User: The target is a bacterial Fis family transcriptional regulator: MKSSNPQIGSAFDDYLEAEDLLTEANEIAIKRVIAWQLQQEITSKQMTKTSVAKAMGTSRAAVDRLLDPTNTSVTLNTLGKAASVLGKRIKIELVEG

The starting antibody Fv is: VH: EVQLVESGGGLIQPGGSLRLSCVVSGFTISDSDMSWIRQAPGKGLEWVSVIEKNGSTSYADSVKGRFTISRDSSQNTLYLQMNSLRAEDTAVYYCARLESDPEAWGQGTLVTVSS VL: DIQMTQSPSPLSASVGDRVTITCQASQDIFINLNWYQQKPGKAPKLLIHDAKKLQAGVPSRFSGSGSGTDFTFTISSLQPEDIATYYCQQDMSLPLTFGGGTKVEIK

This is the structural model for those sequences.
Amino acid sequence: MKSSNPQIGSAFDDYLEAEDLLTEANEIAIKRVIAWQLQQEITSKQMTKTSVAKAMGTSRAAVDRLLDPTNTSVTLNTLGKAASVLGKRIKIELVEG
Amino acid sequence: EVQLVESGGGLIQPGGSLRLSCVVSGFTISDSDMSWIRQAPGKGLEWVSVIEKNGSTSYADSVKGRFTISRDSSQNTLYLQMNSLRAEDTAVYYCARLESDPEAWGQGTLVTVSS
Amino acid sequence: DIQMTQSPSPLSASVGDRVTITCQASQDIFINLNWYQQKPGKAPKLLIHDAKKLQAGVPSRFSGSGSGTDFTFTISSLQPEDIATYYCQQDMSLPLTFGGGTKVEIK
Repeated sequence: MKSSNPQIGSAFDDYLEAEDLLTEANEIAIKRVIAWQLQQEITSKQMTKTSVAKAMGTSRAAVDRLLDPTNTSVTLNTLGKAASVLGKRIKIELVEG
Repeated sequence: EVQLVESGGGLIQPGGSLRLSCVVSGFTISDSDMSWIRQAPGKGLEWVSVIEKNGSTSYADSVKGRFTISRDSSQNTLYLQMNSLRAEDTAVYYCARLESDPEAWGQGTLVTVSS
Repeated sequence: DIQMTQSPSPLSASVGDRVTITCQASQDIFINLNWYQQKPGKAPKLLIHDAKKLQAGVPSRFSGSGSGTDFTFTISSLQPEDIATYYCQQDMSLPLTFGGGTKVEIK
């Protein structure tokens, strides 16, 4: 997003706050989709979250965070391991804004 | 000082209903997956149901459609609504917090389904 | 569903004996195997998780081994307080399933 320079201070602060909120909303939306998809796969395979954690080589707490739709602090490595354990692959694309 | 206390068991006729309760102390019930496990007299252990932290529920095939697991976070209580009871549902019912360190189990409540 | 076959049942042994209980899963469960002890009138107590990891406070005479489909639970020197029924249980998939139990008695 390109910023305007006609106002410095208050307008710049408002722009940053709005952009931060929009970015956070997008991250939550993306995480909701991924978390839902992972949960559906775990459920369809009738796996326990404990067995998923063991197969991923991680803690049960990390799997809980991965499945939490509001926790956006997840690494690509963790997502890749989860997908692999579930027999899935992840595709990520940058699209026009 | 985690403690789970079951109640609501008793003698009931086939086709009847009972609701079991499990009052939890020492942790907030919605922060954990909570399970029901049963044991028929003189027999082994059988998993019945789980309610996961996120609210998702799962059931053993033998009880699916007849039993409902639920919880009330304000009362820190787990429930098992048992409908259309059959003789083979006769068992001691335990509530448990599994997949945790330490695990926590109640002492069980007896349900007897008999004419 | 994953069936768990446990043997022997029952088992009689003398104080000080080495006791071995086996558990076989109907399909590969990796290390997703727990061992429980249950004394009469009491809830089950988890002794071993992940096939071989002792719970805190569990005496070192208890041990577990195995992976995949074949698992072993051992009491290296049976004590009078070890009289109980022992269950294996898989946590690989739902429904969670238990072995049929091994009642250990002192002869």

Advisor: All structures here are model-generated, and the binding effects are predicted from them rather than measured.

User: Numbering sequentially along the binder's heavy (H:) and light (L:) chains, the first candidate has H:p.Glu99Thr and L:p.Asp50Gln. Is binding up, down or flat?

Advisor: Far down, by prediction. The edits remove salt bridges from H:Glu99 to target Arg60 and from L:Asp50 to target Lys54. Losing those attractions may be responsible, but no reliable pose emerges and neither edit is isolated.

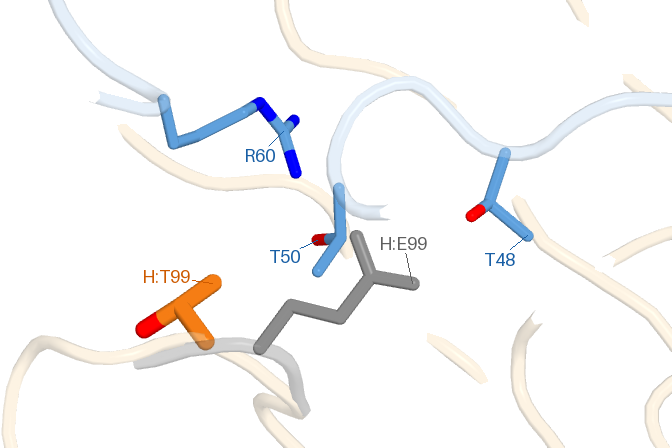
H:p.Glu99Thr overlaid on the earlier pose, with the old side chain gray, the new orange, and target Thr48, Thr50 and Arg60 blue. Each close-up shows one of several predicted models, with close polar atoms joined by dashes; the text goes by what most predictions agree on, which may be fewer bonds.

User: How does L:p.Phe30Asp look for binding?

Advisor: Poor; predicted binding deteriorates. This swaps an aromatic ring in CDR-L1 for a small acid. L:Phe30 has no stable target contact and the candidate cannot be placed confidently, so contacts leave the drop unexplained.

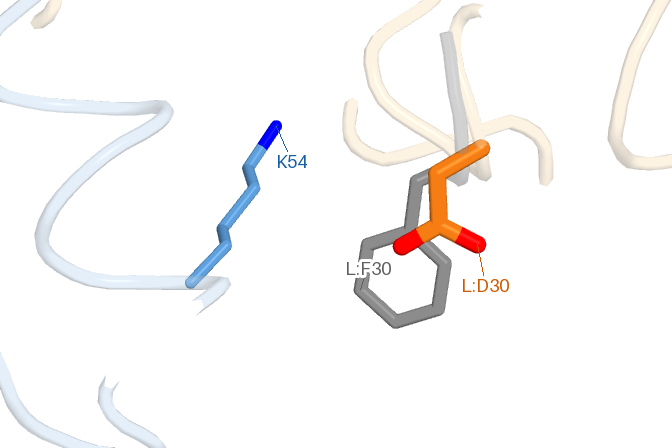
L:p.Phe30Asp with target Lys54.

User: How would binding shift with L:p.Ile31Leu and L:p.Leu94Ile?

Advisor: It is expected to weaken. L:Ile31 only grazes target Lys54, while L:Leu94 in CDR-L3 rests against target Thr48 and hydrogen-bonds to Gln46, backbone to backbone. Isoleucine's branching near the backbone might disturb this, though the new pose is uncertain and either edit could be responsible.

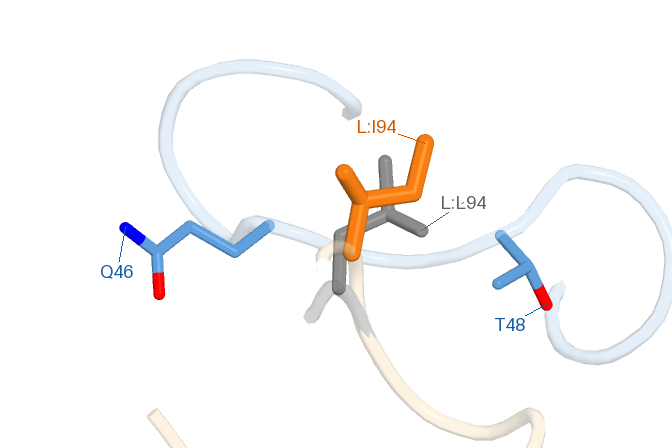
L:p.Leu94Ile with target Gln46 and Thr48.

User: Is binding worse or better with L:p.Met92Arg?

Advisor: Neither; the prediction is about the same. This CDR-L3 position hydrogen-bonds to target Thr48 and Ser51 through its backbone, which probably explains why arginine serves equally well. L:Asn32 loses its hydrogen bond to target Lys54, and the start remains the best design so far.

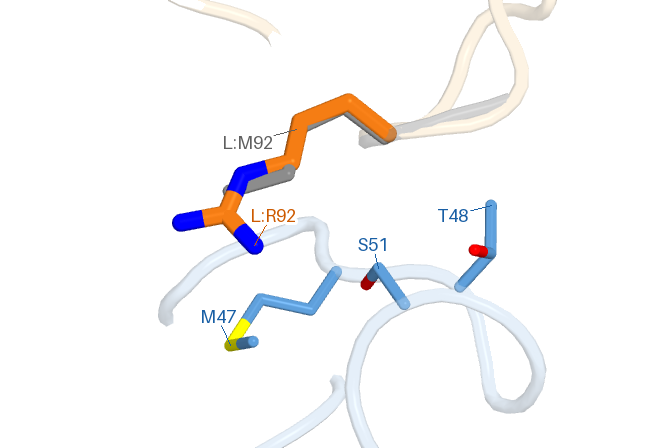
L:p.Met92Arg with target Met47, Thr48 and Ser51.

User: Is L:p.Asp91Glu with L:p.Leu94Tyr an upgrade?

Advisor: Yes, a predicted upgrade, and both edits carry forward. L:Glu91 keeps the salt bridge to target Lys54 and the backbone hydrogen bond to Thr48. L:Tyr94 retains leucine's contacts with target Gln46 and Thr48. Elsewhere, L:Phe30 now leans on target Lys54, while H:Asp33 loses its bridge to target Lys49. The larger side chains may fit more snugly, but neither earns the credit alone.

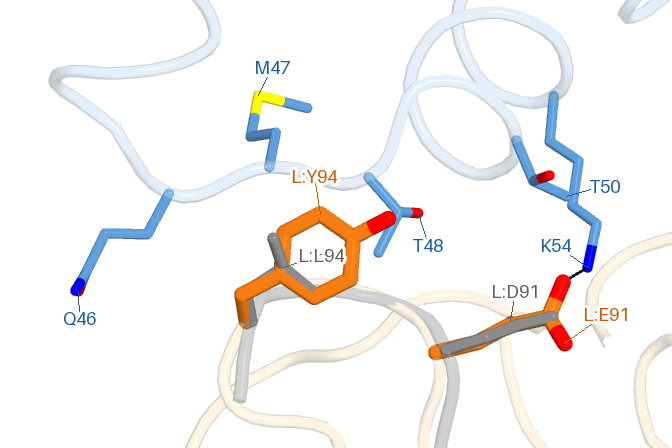
L:p.Asp91Glu and L:p.Leu94Tyr with target Gln46, Thr48 and Lys54.

User: True or false: L:p.Tyr94Lys makes a weaker binder.

Advisor: False; computed binding barely shifts. Lysine keeps the backbone bond to target Gln46 but gives up packing against Thr48. Among other adjustments, H:Asp33 regains its bridge to target Lys49, perhaps compensating. Tyrosine stays.

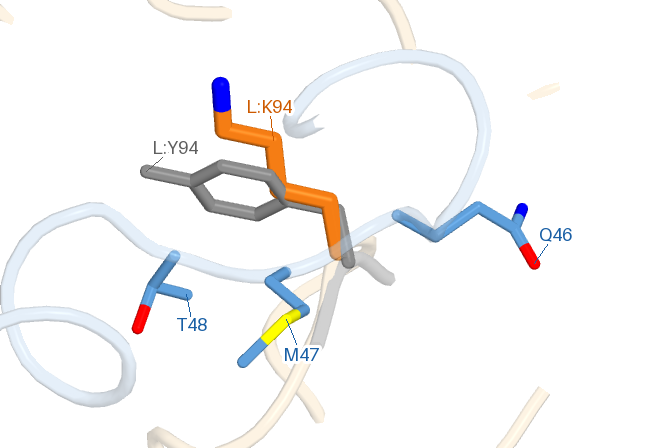
L:p.Tyr94Lys with target Gln46, Met47 and Thr48.

User: Up, down or flat after H:p.Glu52Gln and L:p.Ser93Val?

Advisor: Flat, as modelled. Valine lies against target Gln46, as serine does. Neutral glutamine in CDR-H2 forfeits the salt bridge to target Lys49, but H:Asp33 picks that lysine up, possibly covering the loss. Neither edit is kept.

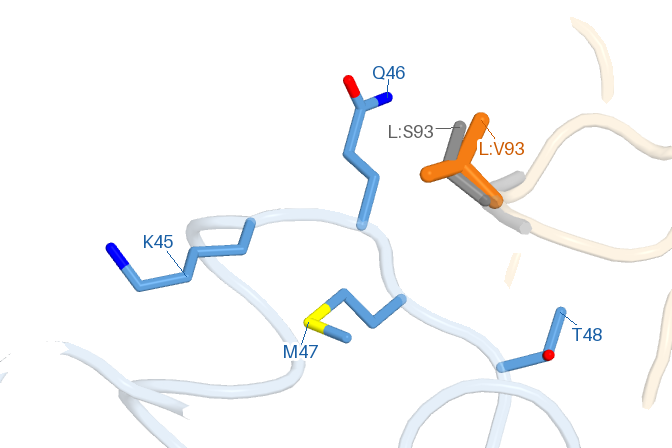
L:p.Ser93Val with target Lys45, Gln46, Met47 and Thr48.

User: How does L:p.Tyr94Arg look?

Advisor: Unremarkable, with predicted binding essentially unchanged. Like lysine, arginine loses the packing against target Thr48 and preserves the backbone bond to Gln46, suggesting that the aromatic ring is dispensable.

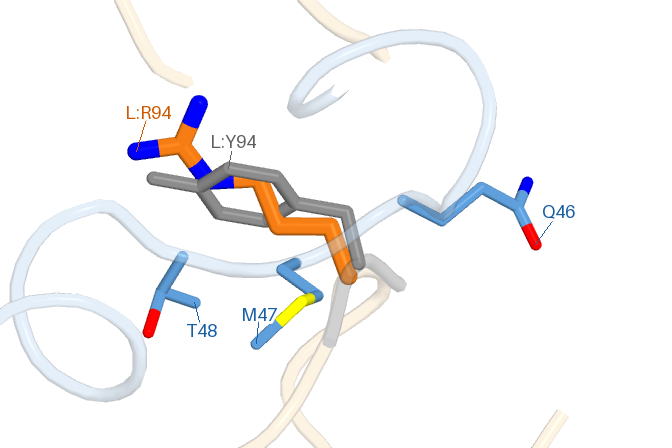
L:p.Tyr94Arg with target Gln46, Met47 and Thr48.

User: How would binding shift if the binder took on L:p.Phe30Gly and L:p.Glu91Thr?

Advisor: It is predicted to weaken. In the best design so far, both positions engage target Lys54, the ring by packing and the acid by a salt bridge. Removing both may leave that lysine poorly held, although there is no dependable pose to confirm it.

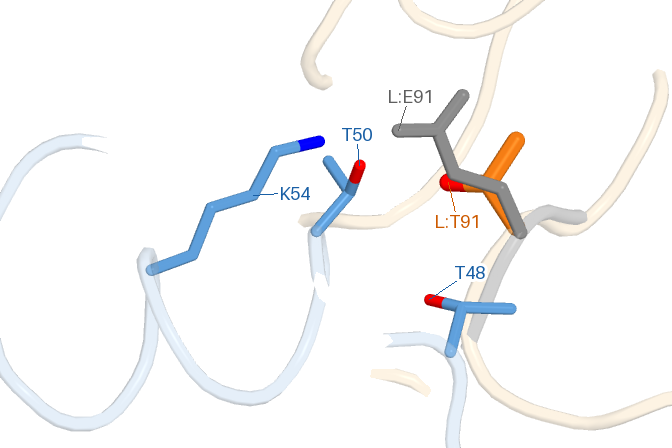
L:p.Glu91Thr overlaid on the earlier pose, with target Thr48, Thr50 and Lys54.

User: Worse or better with H:p.Asp33Asn and H:p.Ser56Arg?

Advisor: Much worse, by prediction. H:Asp33 in CDR-H1 pairs with target Arg60, and H:Ser56 in CDR-H2 just brushes target Gln39. Dropping an acid while adding a bulky cation may suit this largely basic site badly, but the new geometry is unresolved.

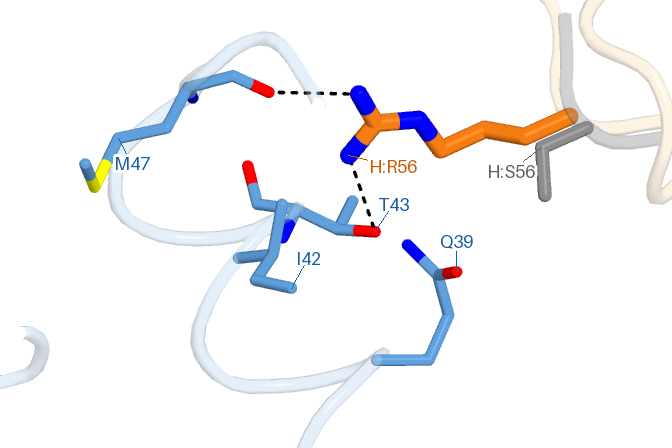
H:p.Ser56Arg with target Gln39, Ile42, Thr43 and Met47.

User: Is L:p.Ser93Thr an upgrade?

Advisor: No, more of a computed sidegrade. Both small hydroxyl-bearing residues sit against Gln46 in the target's loop, and the extra methyl group appears to add nothing.

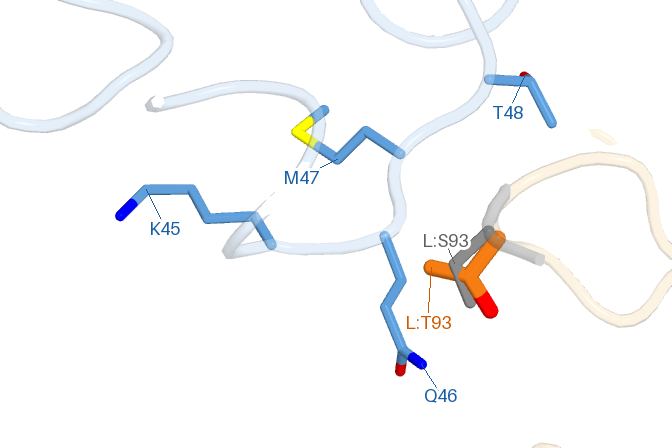
L:p.Ser93Thr with target Lys45, Gln46, Met47 and Thr48.

User: True or false: H:p.Asp33Asn with L:p.Ser93Tyr weakens binding.

Advisor: False; predicted binding hardly moves. Asparagine turns the salt bridge with target Arg60 into a hydrogen bond, and tyrosine meets target Met47 instead of Gln46. H:Glu99 also loses its polar links to target Thr50 and Arg60. Neither edit is kept, but this tolerance casts suspicion on H:Arg56 in the earlier pairing, unless tyrosine is compensating here.

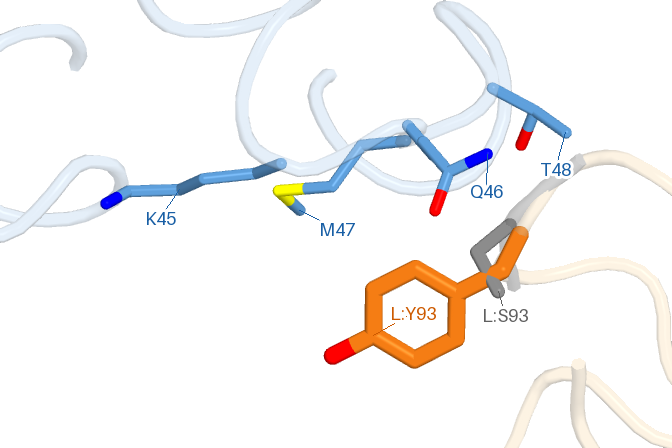
L:p.Ser93Tyr with target Lys45, Gln46, Met47 and Thr48.

User: Up, down or flat: binding after H:p.Glu52Asp and L:p.Asn32Leu?

Advisor: Flat in the prediction. The shorter acid still reaches target Lys49. Leucine stays against target Ser51 and trades a hydrogen bond to Lys54 for packing, while L:Phe30 and L:Asp50 stop packing against that lysine. Gains and losses seem to cancel, and neither edit is adopted.

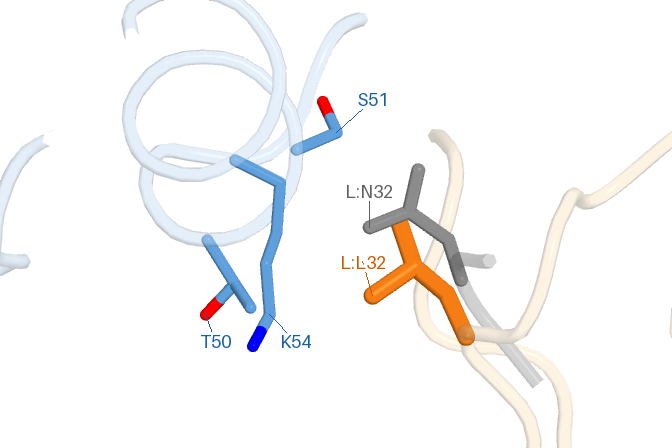
L:p.Asn32Leu with target Thr50, Ser51 and Lys54.

User: How does a candidate with H:p.Glu99Thr and L:p.Asn32Glu look?

Advisor: Very poor; modelled binding falls sharply. H:Glu99 lies against target Thr48 and Thr50 and pairs with Arg60, while L:Asn32 contacts target Ser51 and Lys54. No trustworthy pose results. Both candidates with H:Thr99 fare badly, hinting that this short, branched residue fits poorly, but each carries another edit.

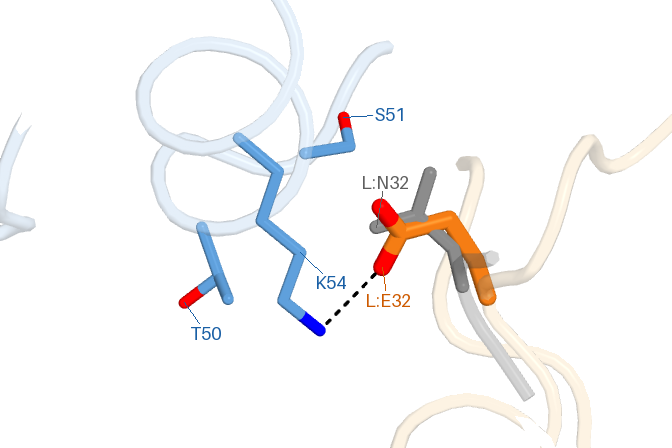
L:p.Asn32Glu with target Thr50, Ser51 and Lys54.

User: How would binding shift with H:p.Glu99Leu alone?

Advisor: It is expected to strengthen, making this the best design so far. At this CDR-H3 position, leucine gives up the salt bridge to target Arg60 and the side-chain hydrogen bond to Thr50. It still nestles against target Thr48 and Thr50, and its backbone hydrogen-bonds to the latter. Threonines have methyl groups as well as hydroxyls, so nonpolar packing plausibly matters more here than charge.

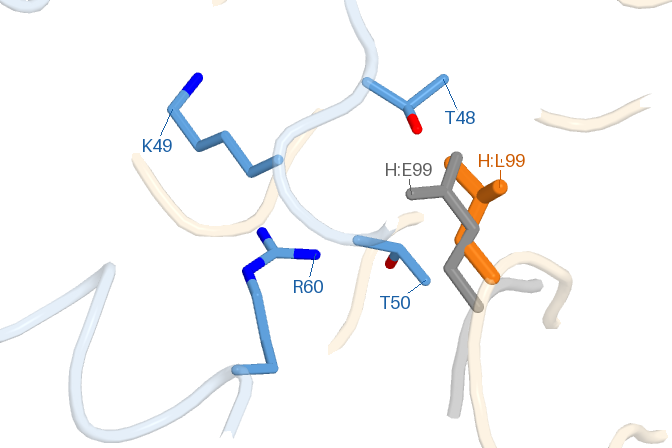
H:p.Glu99Leu with target Thr48, Lys49, Thr50 and Arg60.

User: Is binding worse or better with L:p.Asp50Asn and L:p.Pro95Glu?

Advisor: Far worse, as computed. Asparagine cannot keep the salt bridge from L:Asp50 in CDR-L2 to target Lys54. L:Pro95 has no consistent target contact, but its rigid ring may shape CDR-L3. Without a credible pose, either explanation remains possible.

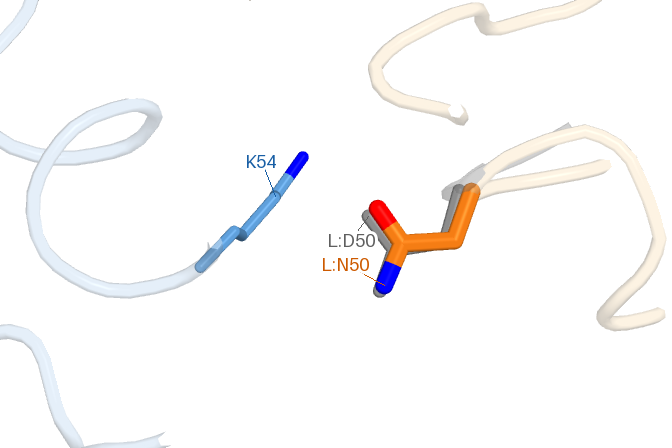
L:p.Asp50Asn overlaid on the earlier pose, with target Lys54.

User: Is L:p.Glu91Thr with L:p.Met92Tyr an upgrade?

Advisor: Yes, predicted binding improves, and both edits are kept. Threonine loses the salt bridge to target Lys54, but both positions keep their backbone hydrogen bonds, and tyrosine adds packing against target Met47 and Ser51. That may outweigh the lost bridge and the hydrogen bonds that H:Leu99 and L:Asn32 also give up, though neither edit is isolated. L:Thr91 also appears in the weaker candidate with L:Gly30, so its accompanying edits seem to matter.

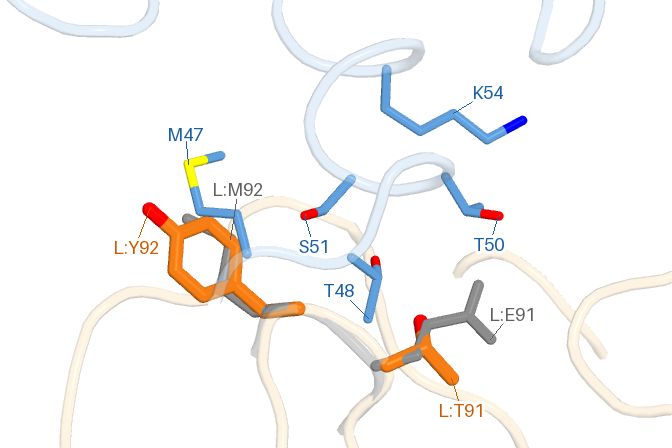
L:p.Met92Tyr and L:p.Glu91Thr with target Met47, Thr48, Ser51 and Lys54.

User: Which design is best overall?

Advisor: The one carrying H:Leu99, L:Thr91, L:Tyr92 and L:Tyr94. It is predicted to bind far better than the start, with moderate confidence in its modelled interface: VH: EVQLVESGGGLIQPGGSLRLSCVVSGFTISDSDMSWIRQAPGKGLEWVSVIEKNGSTSYADSVKGRFTISRDSSQNTLYLQMNSLRAEDTAVYYCARLLSDPEAWGQGTLVTVSS VL: DIQMTQSPSPLSASVGDRVTITCQASQDIFINLNWYQQKPGKAPKLLIHDAKKLQAGVPSRFSGSGSGTDFTFTISSLQPEDIATYYCQQTYSYPLTFGGGTKVEIK

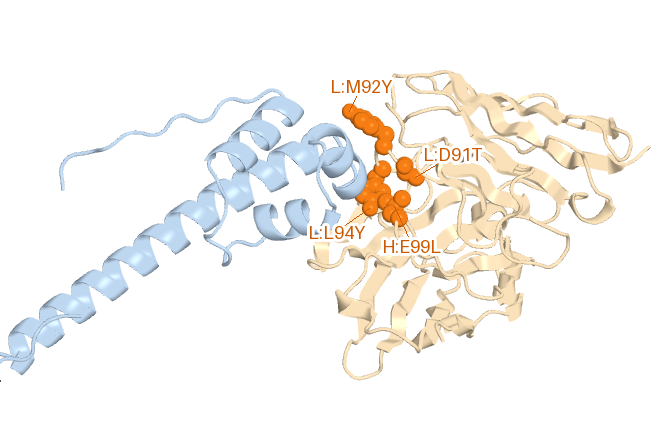
The final complex, with the target pale blue, the binder pale orange and side chains that differ from the start as orange spheres.

User: What does this target want from a binder?

Advisor: The predictions favor a CDR-L3 whose backbone at L:91, L:92 and L:94 hydrogen-bonds to target Gln46, Thr48 and Ser51. Around it they favor packing: leucine at H:99 against target Thr48 and Thr50, the only gain traced to a single edit, and tyrosines at L:92 and L:94, each introduced with another edit. L:93 accepts varied side chains, and L:94 tolerates long basic ones.

Complementary charges complete the modelled interface, with H:Asp33, H:Glu52 and L:Asp50 facing target Arg60, Lys49 and Lys54 respectively, and H:Lys53 facing target Asp64. Several bridges appear expendable, but both candidates that neutralize L:Asp50 fare far worse, so that acid is best retained.

The predictions argue against aspartate at L:30. Less certainly, since these come only in paired edits, they also disfavor threonine at H:99, arginine at H:56, glycine at L:30, leucine at L:31 with isoleucine at L:94, and glutamate in place of L:Pro95.